The starting design was a nanobody that lay with its CDR3 loop along the edge of a target strand and against the neighboring helix, while CDR1 and CDR2 added a few contacts at the side. Its target was a DUF2258 domain-containing protein from Thermoprotei, possibly just one domain of it.

Target: MSAEEINRDMERAQEYEVTTSRVSPLGENRFELSTGIIIAARFADKLRRVALVSLSRIVDREIIIRDISELNKELFNKLTEMKIGKLDLVKIVVEARYNREEKKLHFENVKITRYYTEEQCRAMNSTLSEENEKLRKELEKIKATLEQLTKSI

Starting nanobody: QVQLVESGGGLVQPGGSLRLSCAASGFTLSSYSMGWFRQDPGKEREFVAALYSSGGSTAYADSVKGRFTISRDNAKNTLYLQMNNPKPEDTAVYYCARVFLFNGIPSRSQYKYWGQGTQVTVSS

The two are predicted to dock like this:
Amino acid sequence: MSAEEINRDMERAQEYEVTTSRVSPLGENRFELSTGIIIAARFADKLRRVALVSLSRIVDREIIIRDISELNKELFNKLTEMKIGKLDLVKIVVEARYNREEKKLHFENVKITRYYTEEQCRAMNSTLSEENEKLRKELEKIKATLEQLTKSI
Amino acid sequence: QVQLVESGGGLVQPGGSLRLSCAASGFTLSSYSMGWFRQDPGKEREFVAALYSSGGSTAYADSVKGRFTISRDNAKNTLYLQMNNPKPEDTAVYYCARVFLFNGIPSRSQYKYWGQGTQVTVSS
Repeated sequence: MSAEEINRDMERAQEYEVTTSRVSPLGENRFELSTGIIIAARFADKLRRVALVSLSRIVDREIIIRDISELNKELFNKLTEMKIGKLDLVKIVVEARYNREEKKLHFENVKITRYYTEEQCRAMNSTLSEENEKLRKELEKIKATLEQLTKSI
Repeated sequence: QVQLVESGGGLVQPGGSLRLSCAASGFTLSSYSMGWFRQDPGKEREFVAALYSSGGSTAYADSVKGRFTISRDNAKNTLYLQMNNPKPEDTAVYYCARVFLFNGIPSRSQYKYWGQGTQVTVSS
């Protein structure tokens, strides 16, 4: 992938980030953190920034940095397991809860969504269209064979 | 130093019961969502049960619902799996681990160590 293609994908991810990134309260000391749609390679920095902006009023920055770092290690392993590449578009949404007595952020419910560009979608559709055409041609051959056998009776 | 030690496995008859234990050291077990997973030789690990730290809610694989119960004892820092009415299909090595929900699917943590497991064999 060329540097120009990488930059274009990053620009599109930044546009989606502006429109989709957010933090929402889920109840007492519970928050939903979202990267928005972003290039996978930038997930860790983005999630840390979202958490710092959104949670610093109630959680010490050192706790946020410590606990987000642990979460990011888990996410890296999960993205690798899902075969999500560095330049793939993803949205990561995490439920966070702060426990004041333990001085700890808990992260339990993670939603990872893979997104495809229009170019990727067109390539996938072309492959499916080619497979469908091959199957259609095979069916026509089978029909022709059956017609020949019927004449032979 | 984080350690999880599973115990309580063994041979059990169908319809009997068995209780697995997972002793945690190096961390407070109730601060994390914890779960049980199992693996047959040559197969991928399978989720069995989870106990979530927020609110203490539980989740179970469909294959064990109504038969297995996950619990913990905070004073002993120990997680349990009560296995009632086991079936031959429940034969596996059982592991405890931290759990996350990824896309609604409970998954074991790959960042922290987990133990060697405990073998459960249900006679046919």

Numbering runs sequentially along each chain, with no antibody scheme. Binder residues 101 to 103 paired backbone to backbone with the target strand around Val110, and binder residues 109 to 111 gathered around the helix's Glu74. Every structure and every effect on binding here came from computer prediction, and none was measured.

Round 1 changed the binder's serine 31 to alanine and phenylalanine 102 to tyrosine. Ser31 had hydrogen-bonded to target Glu102, while Phe102 had rested against target Lys78, Val110 and Ile112. The pair was predicted to diminish binding sharply. No reliable pose emerged, and although alanine cannot keep serine's side-chain bond, neither mutation could be blamed individually.

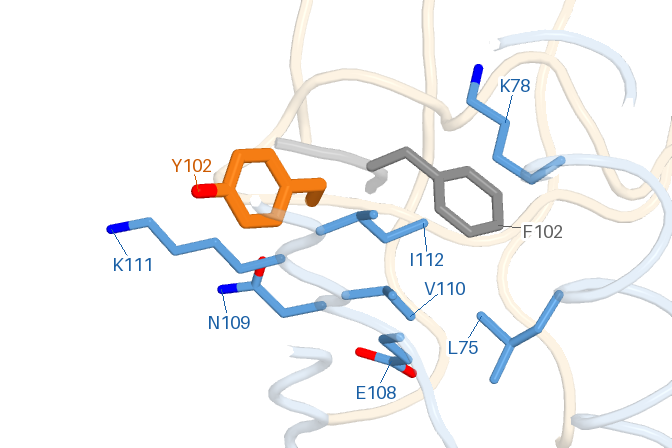
Phenylalanine 102 (gray) to tyrosine (orange), overlaid on the earlier pose, with target residues including Lys78, Val110 and Ile112 in blue. Here and below, any dashes link polar atoms that lie close in one sampled model; a bond that most other predictions lack is treated as absent in the text.

Round 2 went back to the start and made tyrosine 52 to asparagine and serine 107 to threonine. Tyr52 in CDR2 had no lasting contact, and Ser107 had bonded to target Lys78. Predicted binding fell steeply. Threonine keeps a hydroxyl, so the known contacts offered no clear explanation.

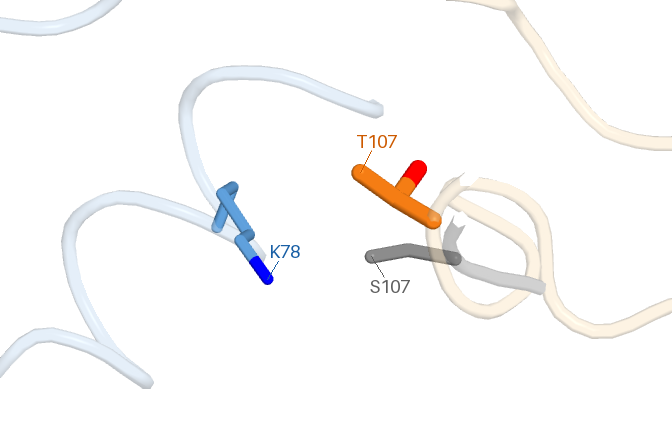
Serine 107 to threonine, overlaid beside target Lys78.

In round 3, serine 31 to lysine came with phenylalanine 102 to glycine, replacing the partner of target Glu102 and the ring between helix and strand. These mutations were predicted to diminish binding greatly. Glycine probably left target Val110 and Ile112 uncovered and loosened the loop, though the lysine may have contributed.

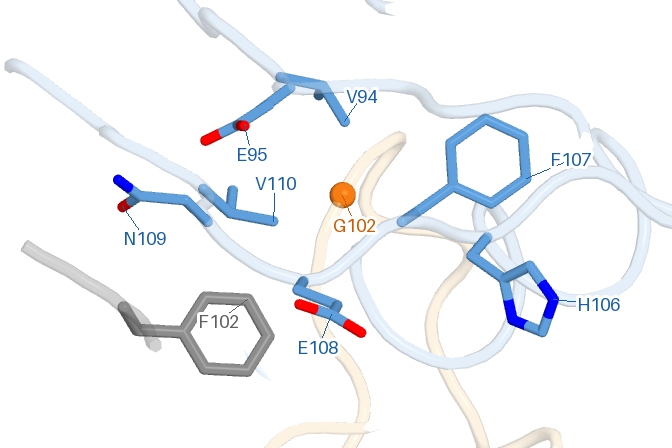
Phenylalanine 102 to glycine, overlaid near target Glu108, Asn109 and Val110.

Round 4 tried asparagine 103 to serine and serine 109 to aspartate. Asn103 had bonded to the backbone of target Val110 and Ile112, and Ser109 to target Glu74. The result was a large predicted loss of binding. Serine may be too short to reach Ile112, and aspartate would put a negative charge beside a glutamate.

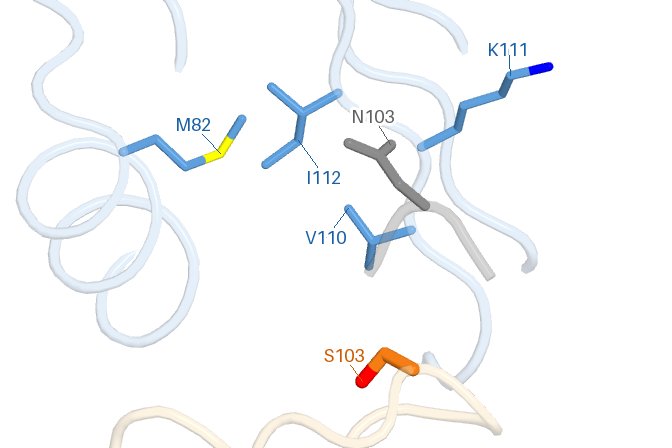
Asparagine 103 to serine, overlaid by target Val110, Lys111 and Ile112.

Asparagine 103 to leucine and serine 107 to glutamine followed in round 5, at the positions bonded to the target strand and to target Lys78. Binding was predicted to diminish severely. Leucine is about the size of asparagine but has no amide, so a lost side-chain hydrogen bond was one plausible cause.

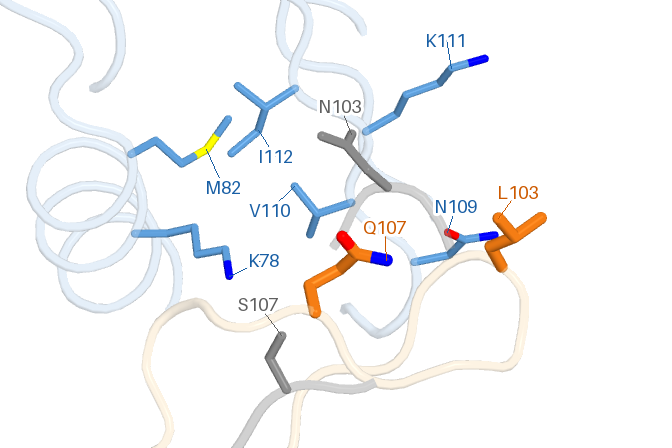
Asparagine 103 to leucine and serine 107 to glutamine, overlaid near target Lys78 and Ile112.

Round 6 changed two neighbors, phenylalanine 102 to arginine and asparagine 103 to tyrosine, both of which had touched target Val110 and Ile112. Modelled binding was far weaker, with no dependable pose. A charge on a largely nonpolar patch, or a bulky ring in place of a small amide, could have disturbed the strand pairing.

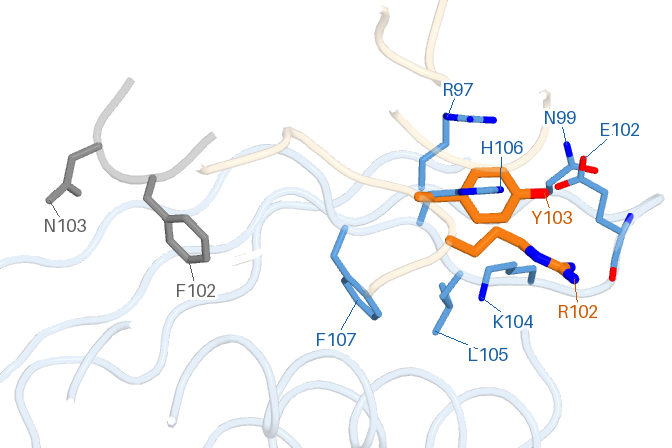
Phenylalanine 102 to arginine and asparagine 103 to tyrosine, overlaid with target Arg97, Lys104 and His106 in view.

Round 7 made serine 31 to arginine and serine 109 to asparagine. The serines had bonded to target Glu102 and Glu74, respectively. Together the mutations were predicted to diminish binding heavily. Both replacements can bond to glutamate in principle, so the difficulty may have been their size or geometry.

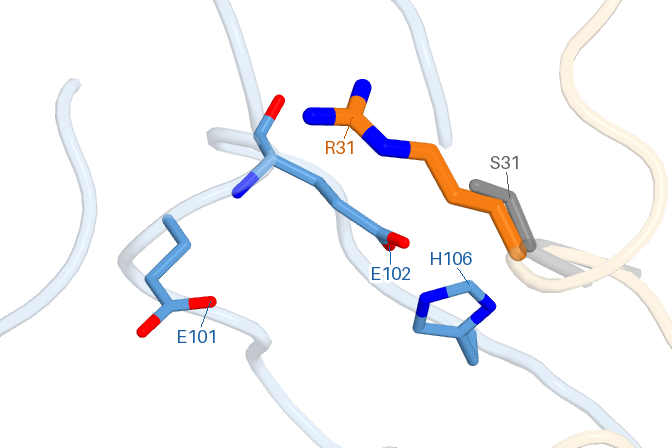
Serine 31 to arginine, overlaid near target Glu101, Glu102 and His106.

For round 8 the mutations were serine 109 to arginine and tyrosine 111 to asparagine. Both old residues had bonded to target Glu74, Tyr111 through its backbone while also lying against Glu70 and Glu74. Predicted binding dropped a long way. Arginine's favorable charge apparently could not offset its own bulk or the loss of the ring.

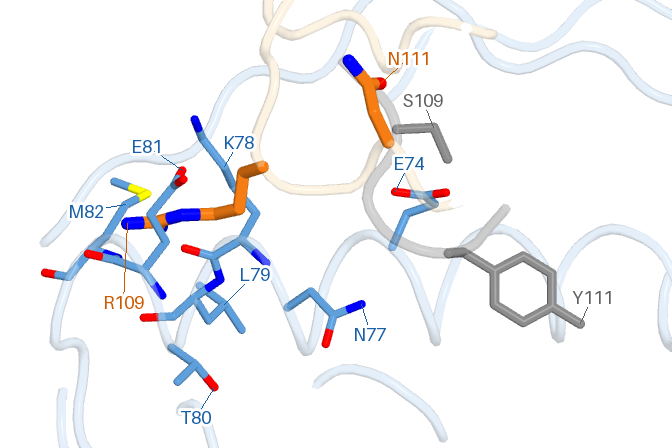
Serine 109 to arginine and tyrosine 111 to asparagine, overlaid by target Glu74, Asn77 and Lys78.

Round 9 combined tyrosine 52 to valine, at a position without a stable contact, with serine 109 to phenylalanine, at the bond to target Glu74. This was predicted to diminish binding drastically. Phenylalanine offers a carboxylate no side-chain hydrogen bond, which may account for part of the loss.

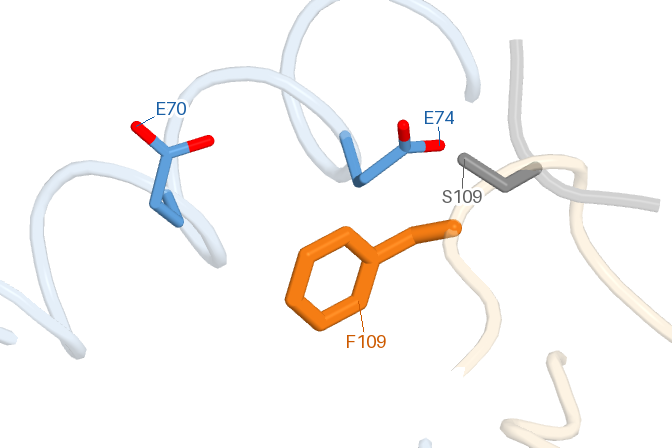
Serine 109 to phenylalanine, with target Glu70 and Glu74.

Round 10 brought serine 53 to glutamine and asparagine 103 to isoleucine. Ser53 in CDR2 had bonded to target Glu108, and Asn103 to the strand's backbone. Expected binding fell far below that of the starting design, still the best design so far. Isoleucine, like leucine, lacks the amide that probably secured this end of the pairing.

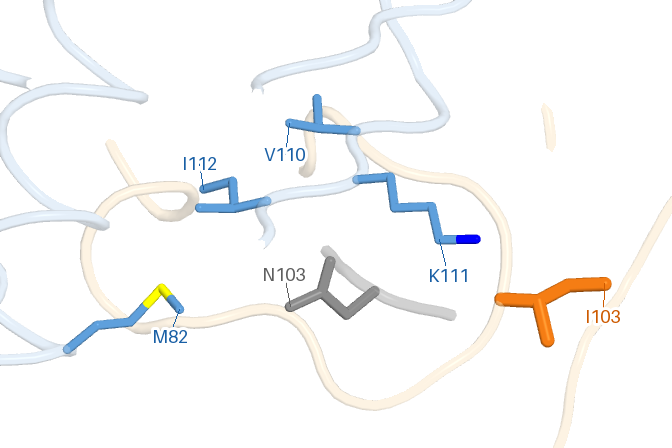
Asparagine 103 to isoleucine, overlaid near target Met82, Val110 and Ile112.

Round 11 changed phenylalanine 100 to valine and leucine 101 to tryptophan. Phe100 had leaned on target Glu74 and Phe107, while Leu101 had made backbone bonds to target Glu108 and Val110 and touched Asn109. The combination was predicted to diminish binding strongly. There was no trustworthy pose to inspect, but valine may have been too small to bridge helix and strand.

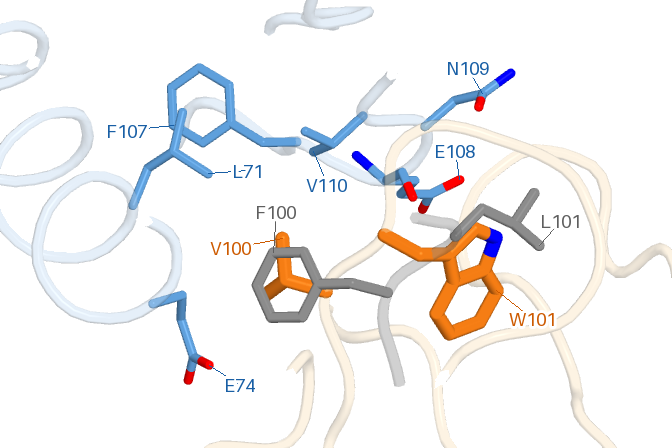
Phenylalanine 100 to valine and leucine 101 to tryptophan, overlaid by target Glu74, Phe107 and Val110.

Round 12 paired leucine 101 to tryptophan with tyrosine 111 to phenylalanine. Leu101 had lain along the target strand, and Tyr111 against target Glu70 and Glu74. These mutations were predicted to boost binding, and both were carried forward in the new best design so far. Trp101 kept the backbone bond to target Val110 and traded the one to Glu108 for packing against that residue. Phe111 made the same contacts as tyrosine, suggesting that the hydroxyl was dispensable, and binder Tyr52 gained a hydrogen bond to target Asn109. The broad indole may have improved the fit, though neither mutation was tested alone. Its acceptance here pointed to Val100 as the likelier problem in round 11.

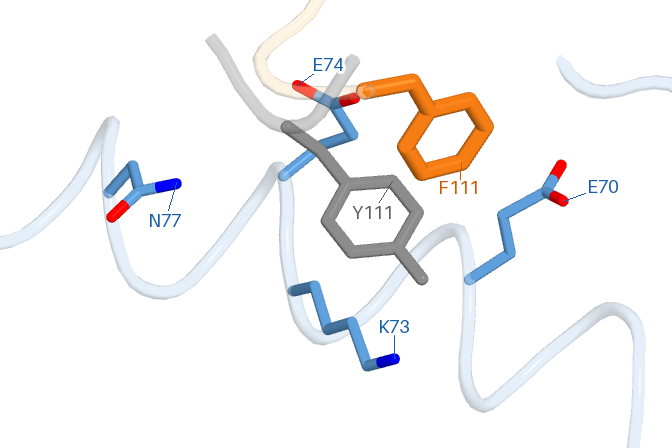
Tyrosine 111 to phenylalanine, with target Glu70, Lys73, Glu74 and Asn77.

Round 13 added tyrosine 52 to arginine and phenylalanine 102 to tyrosine. Tyr52 had been touching and bonding to target Asn109, and Phe102 sat against target Glu74, Lys78, Val110 and Ile112. A boost in binding was predicted, making this the best design so far, and both mutations stayed. Arg52 retained the hydrogen bond and formed a salt bridge with target Glu108. Tyr102 kept the ring's contacts except Glu74. Elsewhere, binder Ser107 lost its bond to Lys78, and binder Asn103 and Gln110 stopped packing against Lys111 and Glu74, respectively. The salt bridge plausibly outweighed those losses. Since tyrosine fitted here, round 1 may have reflected Ala31 or the different surrounding sequence.

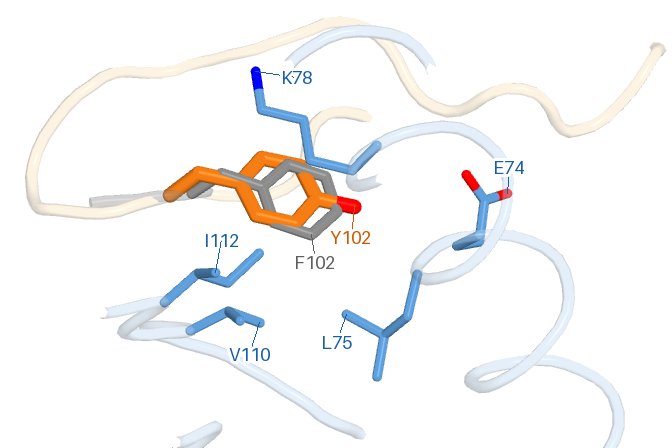
Phenylalanine 102 to tyrosine, with target Lys78, Val110 and Ile112.

From that design, round 14 made asparagine 103 to serine and phenylalanine 111 to alanine. Asn103 still held the backbone of target Val110 and Ile112, and Phe111 rested on target Glu70 with a backbone bond to Glu74. The pair was predicted to diminish binding sharply. Shortening both side chains probably weakened the hold on strand and helix at once.

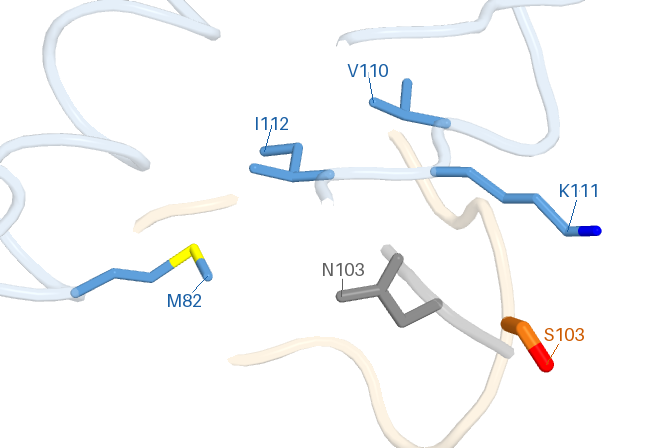
Asparagine 103 to serine, overlaid beside target Met82, Val110 and Ile112.

Round 15 tried serine 33 to isoleucine and tyrosine 102 to glutamate. In the best design so far, Ser33 of CDR1 bonded to target Glu108, and Tyr102 covered target Lys78, Val110 and Ile112. Predicted binding was much diminished. Isoleucine has no hydroxyl, and glutamate, despite the nearby lysine, was probably a poor substitute for a ring on nonpolar side chains.

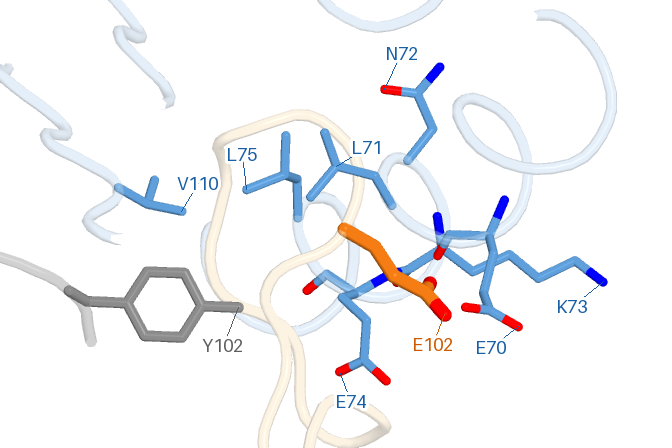
Tyrosine 102 to glutamate, overlaid near target Glu74, Leu75 and Val110.

In round 16, threonine 28 to asparagine accompanied serine 109 to histidine. Thr28 in CDR1 had only grazed target Glu102, and Ser109 had bonded to target Glu74. This was predicted to diminish binding, though less severely than the earlier losses. Asn28 gained a hydrogen bond to Glu102, and His109 both bonded to Glu74 and pressed against it. However, target Glu70 lost its salt bridge with binder Arg98 and its packing with Phe111. The larger histidine may have nudged the loop away from that part of the helix.

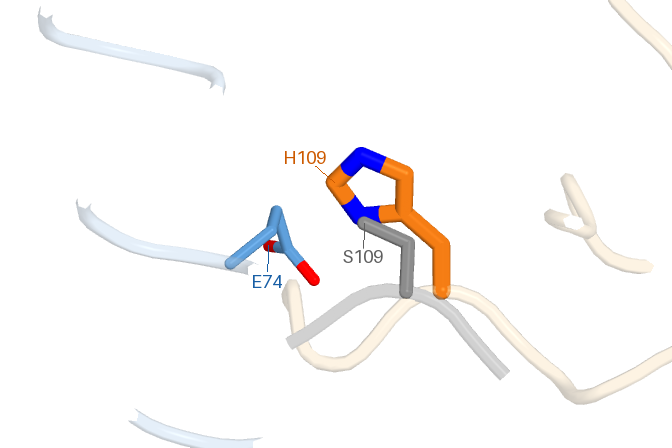
Serine 109 to histidine, with target Glu74.

Round 17 changed serine 33 to histidine and arginine 98 to serine, replacing the residues that hydrogen-bonded to target Glu108 and formed the salt bridge to target Glu70. Computed binding declined steeply. Serine has neither arginine's reach nor its charge, and histidine may have crowded Glu108, which also partnered binder Arg52.

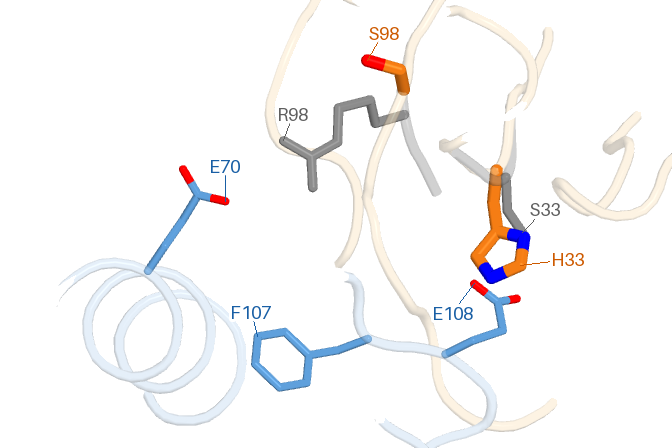
Serine 33 to histidine and arginine 98 to serine, overlaid by target Glu70, Phe107 and Glu108.

Round 18 made asparagine 103 to isoleucine and phenylalanine 111 to arginine, at the contacts with the target strand's backbone and with target Glu70 and Glu74. Binding was predicted to diminish greatly. The missing amide, the missing ring or both could explain it, and any attraction between arginine and the glutamates was apparently insufficient.

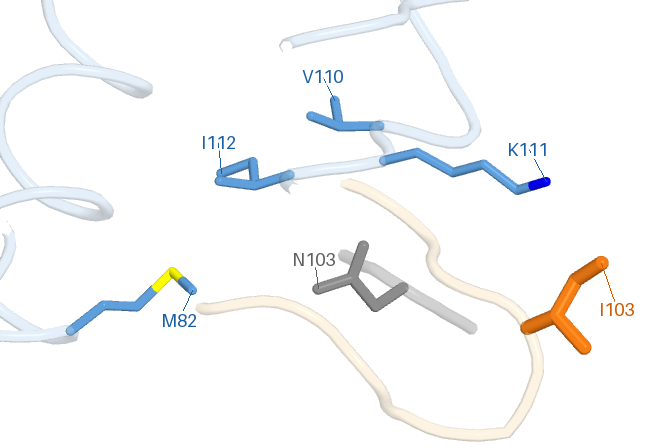
Asparagine 103 to isoleucine, overlaid beside target Val110, Lys111 and Ile112.

The best design overall came from round 13 and carried tyrosine 52 to arginine, leucine 101 to tryptophan, phenylalanine 102 to tyrosine and tyrosine 111 to phenylalanine. Together these were predicted to boost binding greatly over the start, with moderate confidence in the modelled interface.

Final nanobody: QVQLVESGGGLVQPGGSLRLSCAASGFTLSSYSMGWFRQDPGKEREFVAALRSSGGSTAYADSVKGRFTISRDNAKNTLYLQMNNPKPEDTAVYYCARVFWYNGIPSRSQFKYWGQGTQVTVSS

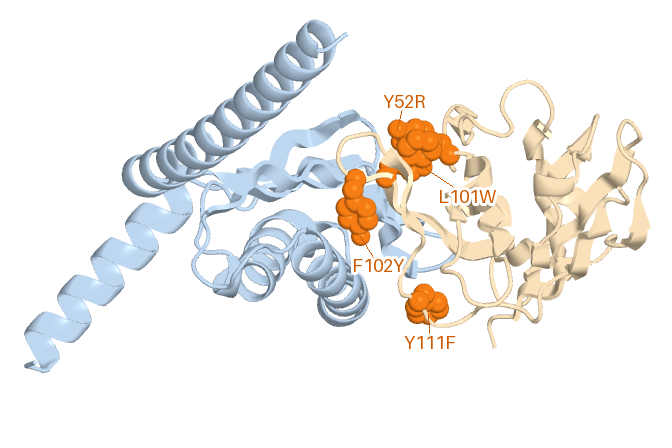
The final complex, with the target in pale blue, the binder in pale orange and the mutated side chains as orange spheres.

For this target, the predictions favored a CDR3 that paired with the exposed strand while covering the adjacent helix with aromatic rings. Binder Trp101 and Asn103 supplied the backbone bonds to target Val110, and Asn103 also reached the backbone of Ile112. Binder Phe100 lay against target Leu71, Glu74 and Phe107, while phenylalanine or tyrosine suited both position 102, over Lys78, Val110 and Ile112, and position 111, against Glu70.

Around that core, the predictions favored well-placed partners for the target's glutamates: arginines at binder positions 52 and 98 for Glu108 and Glu70, and small serines at 31, 33 and 109 for Glu102, Glu108 and Glu74. They disfavored designs that replaced Asn103, removed a ring at 100, 102 or 111, gave up Arg98, or swapped those serines for larger residues, even positively charged ones. Because every round changed two residues, each of these single-position preferences remains an inference.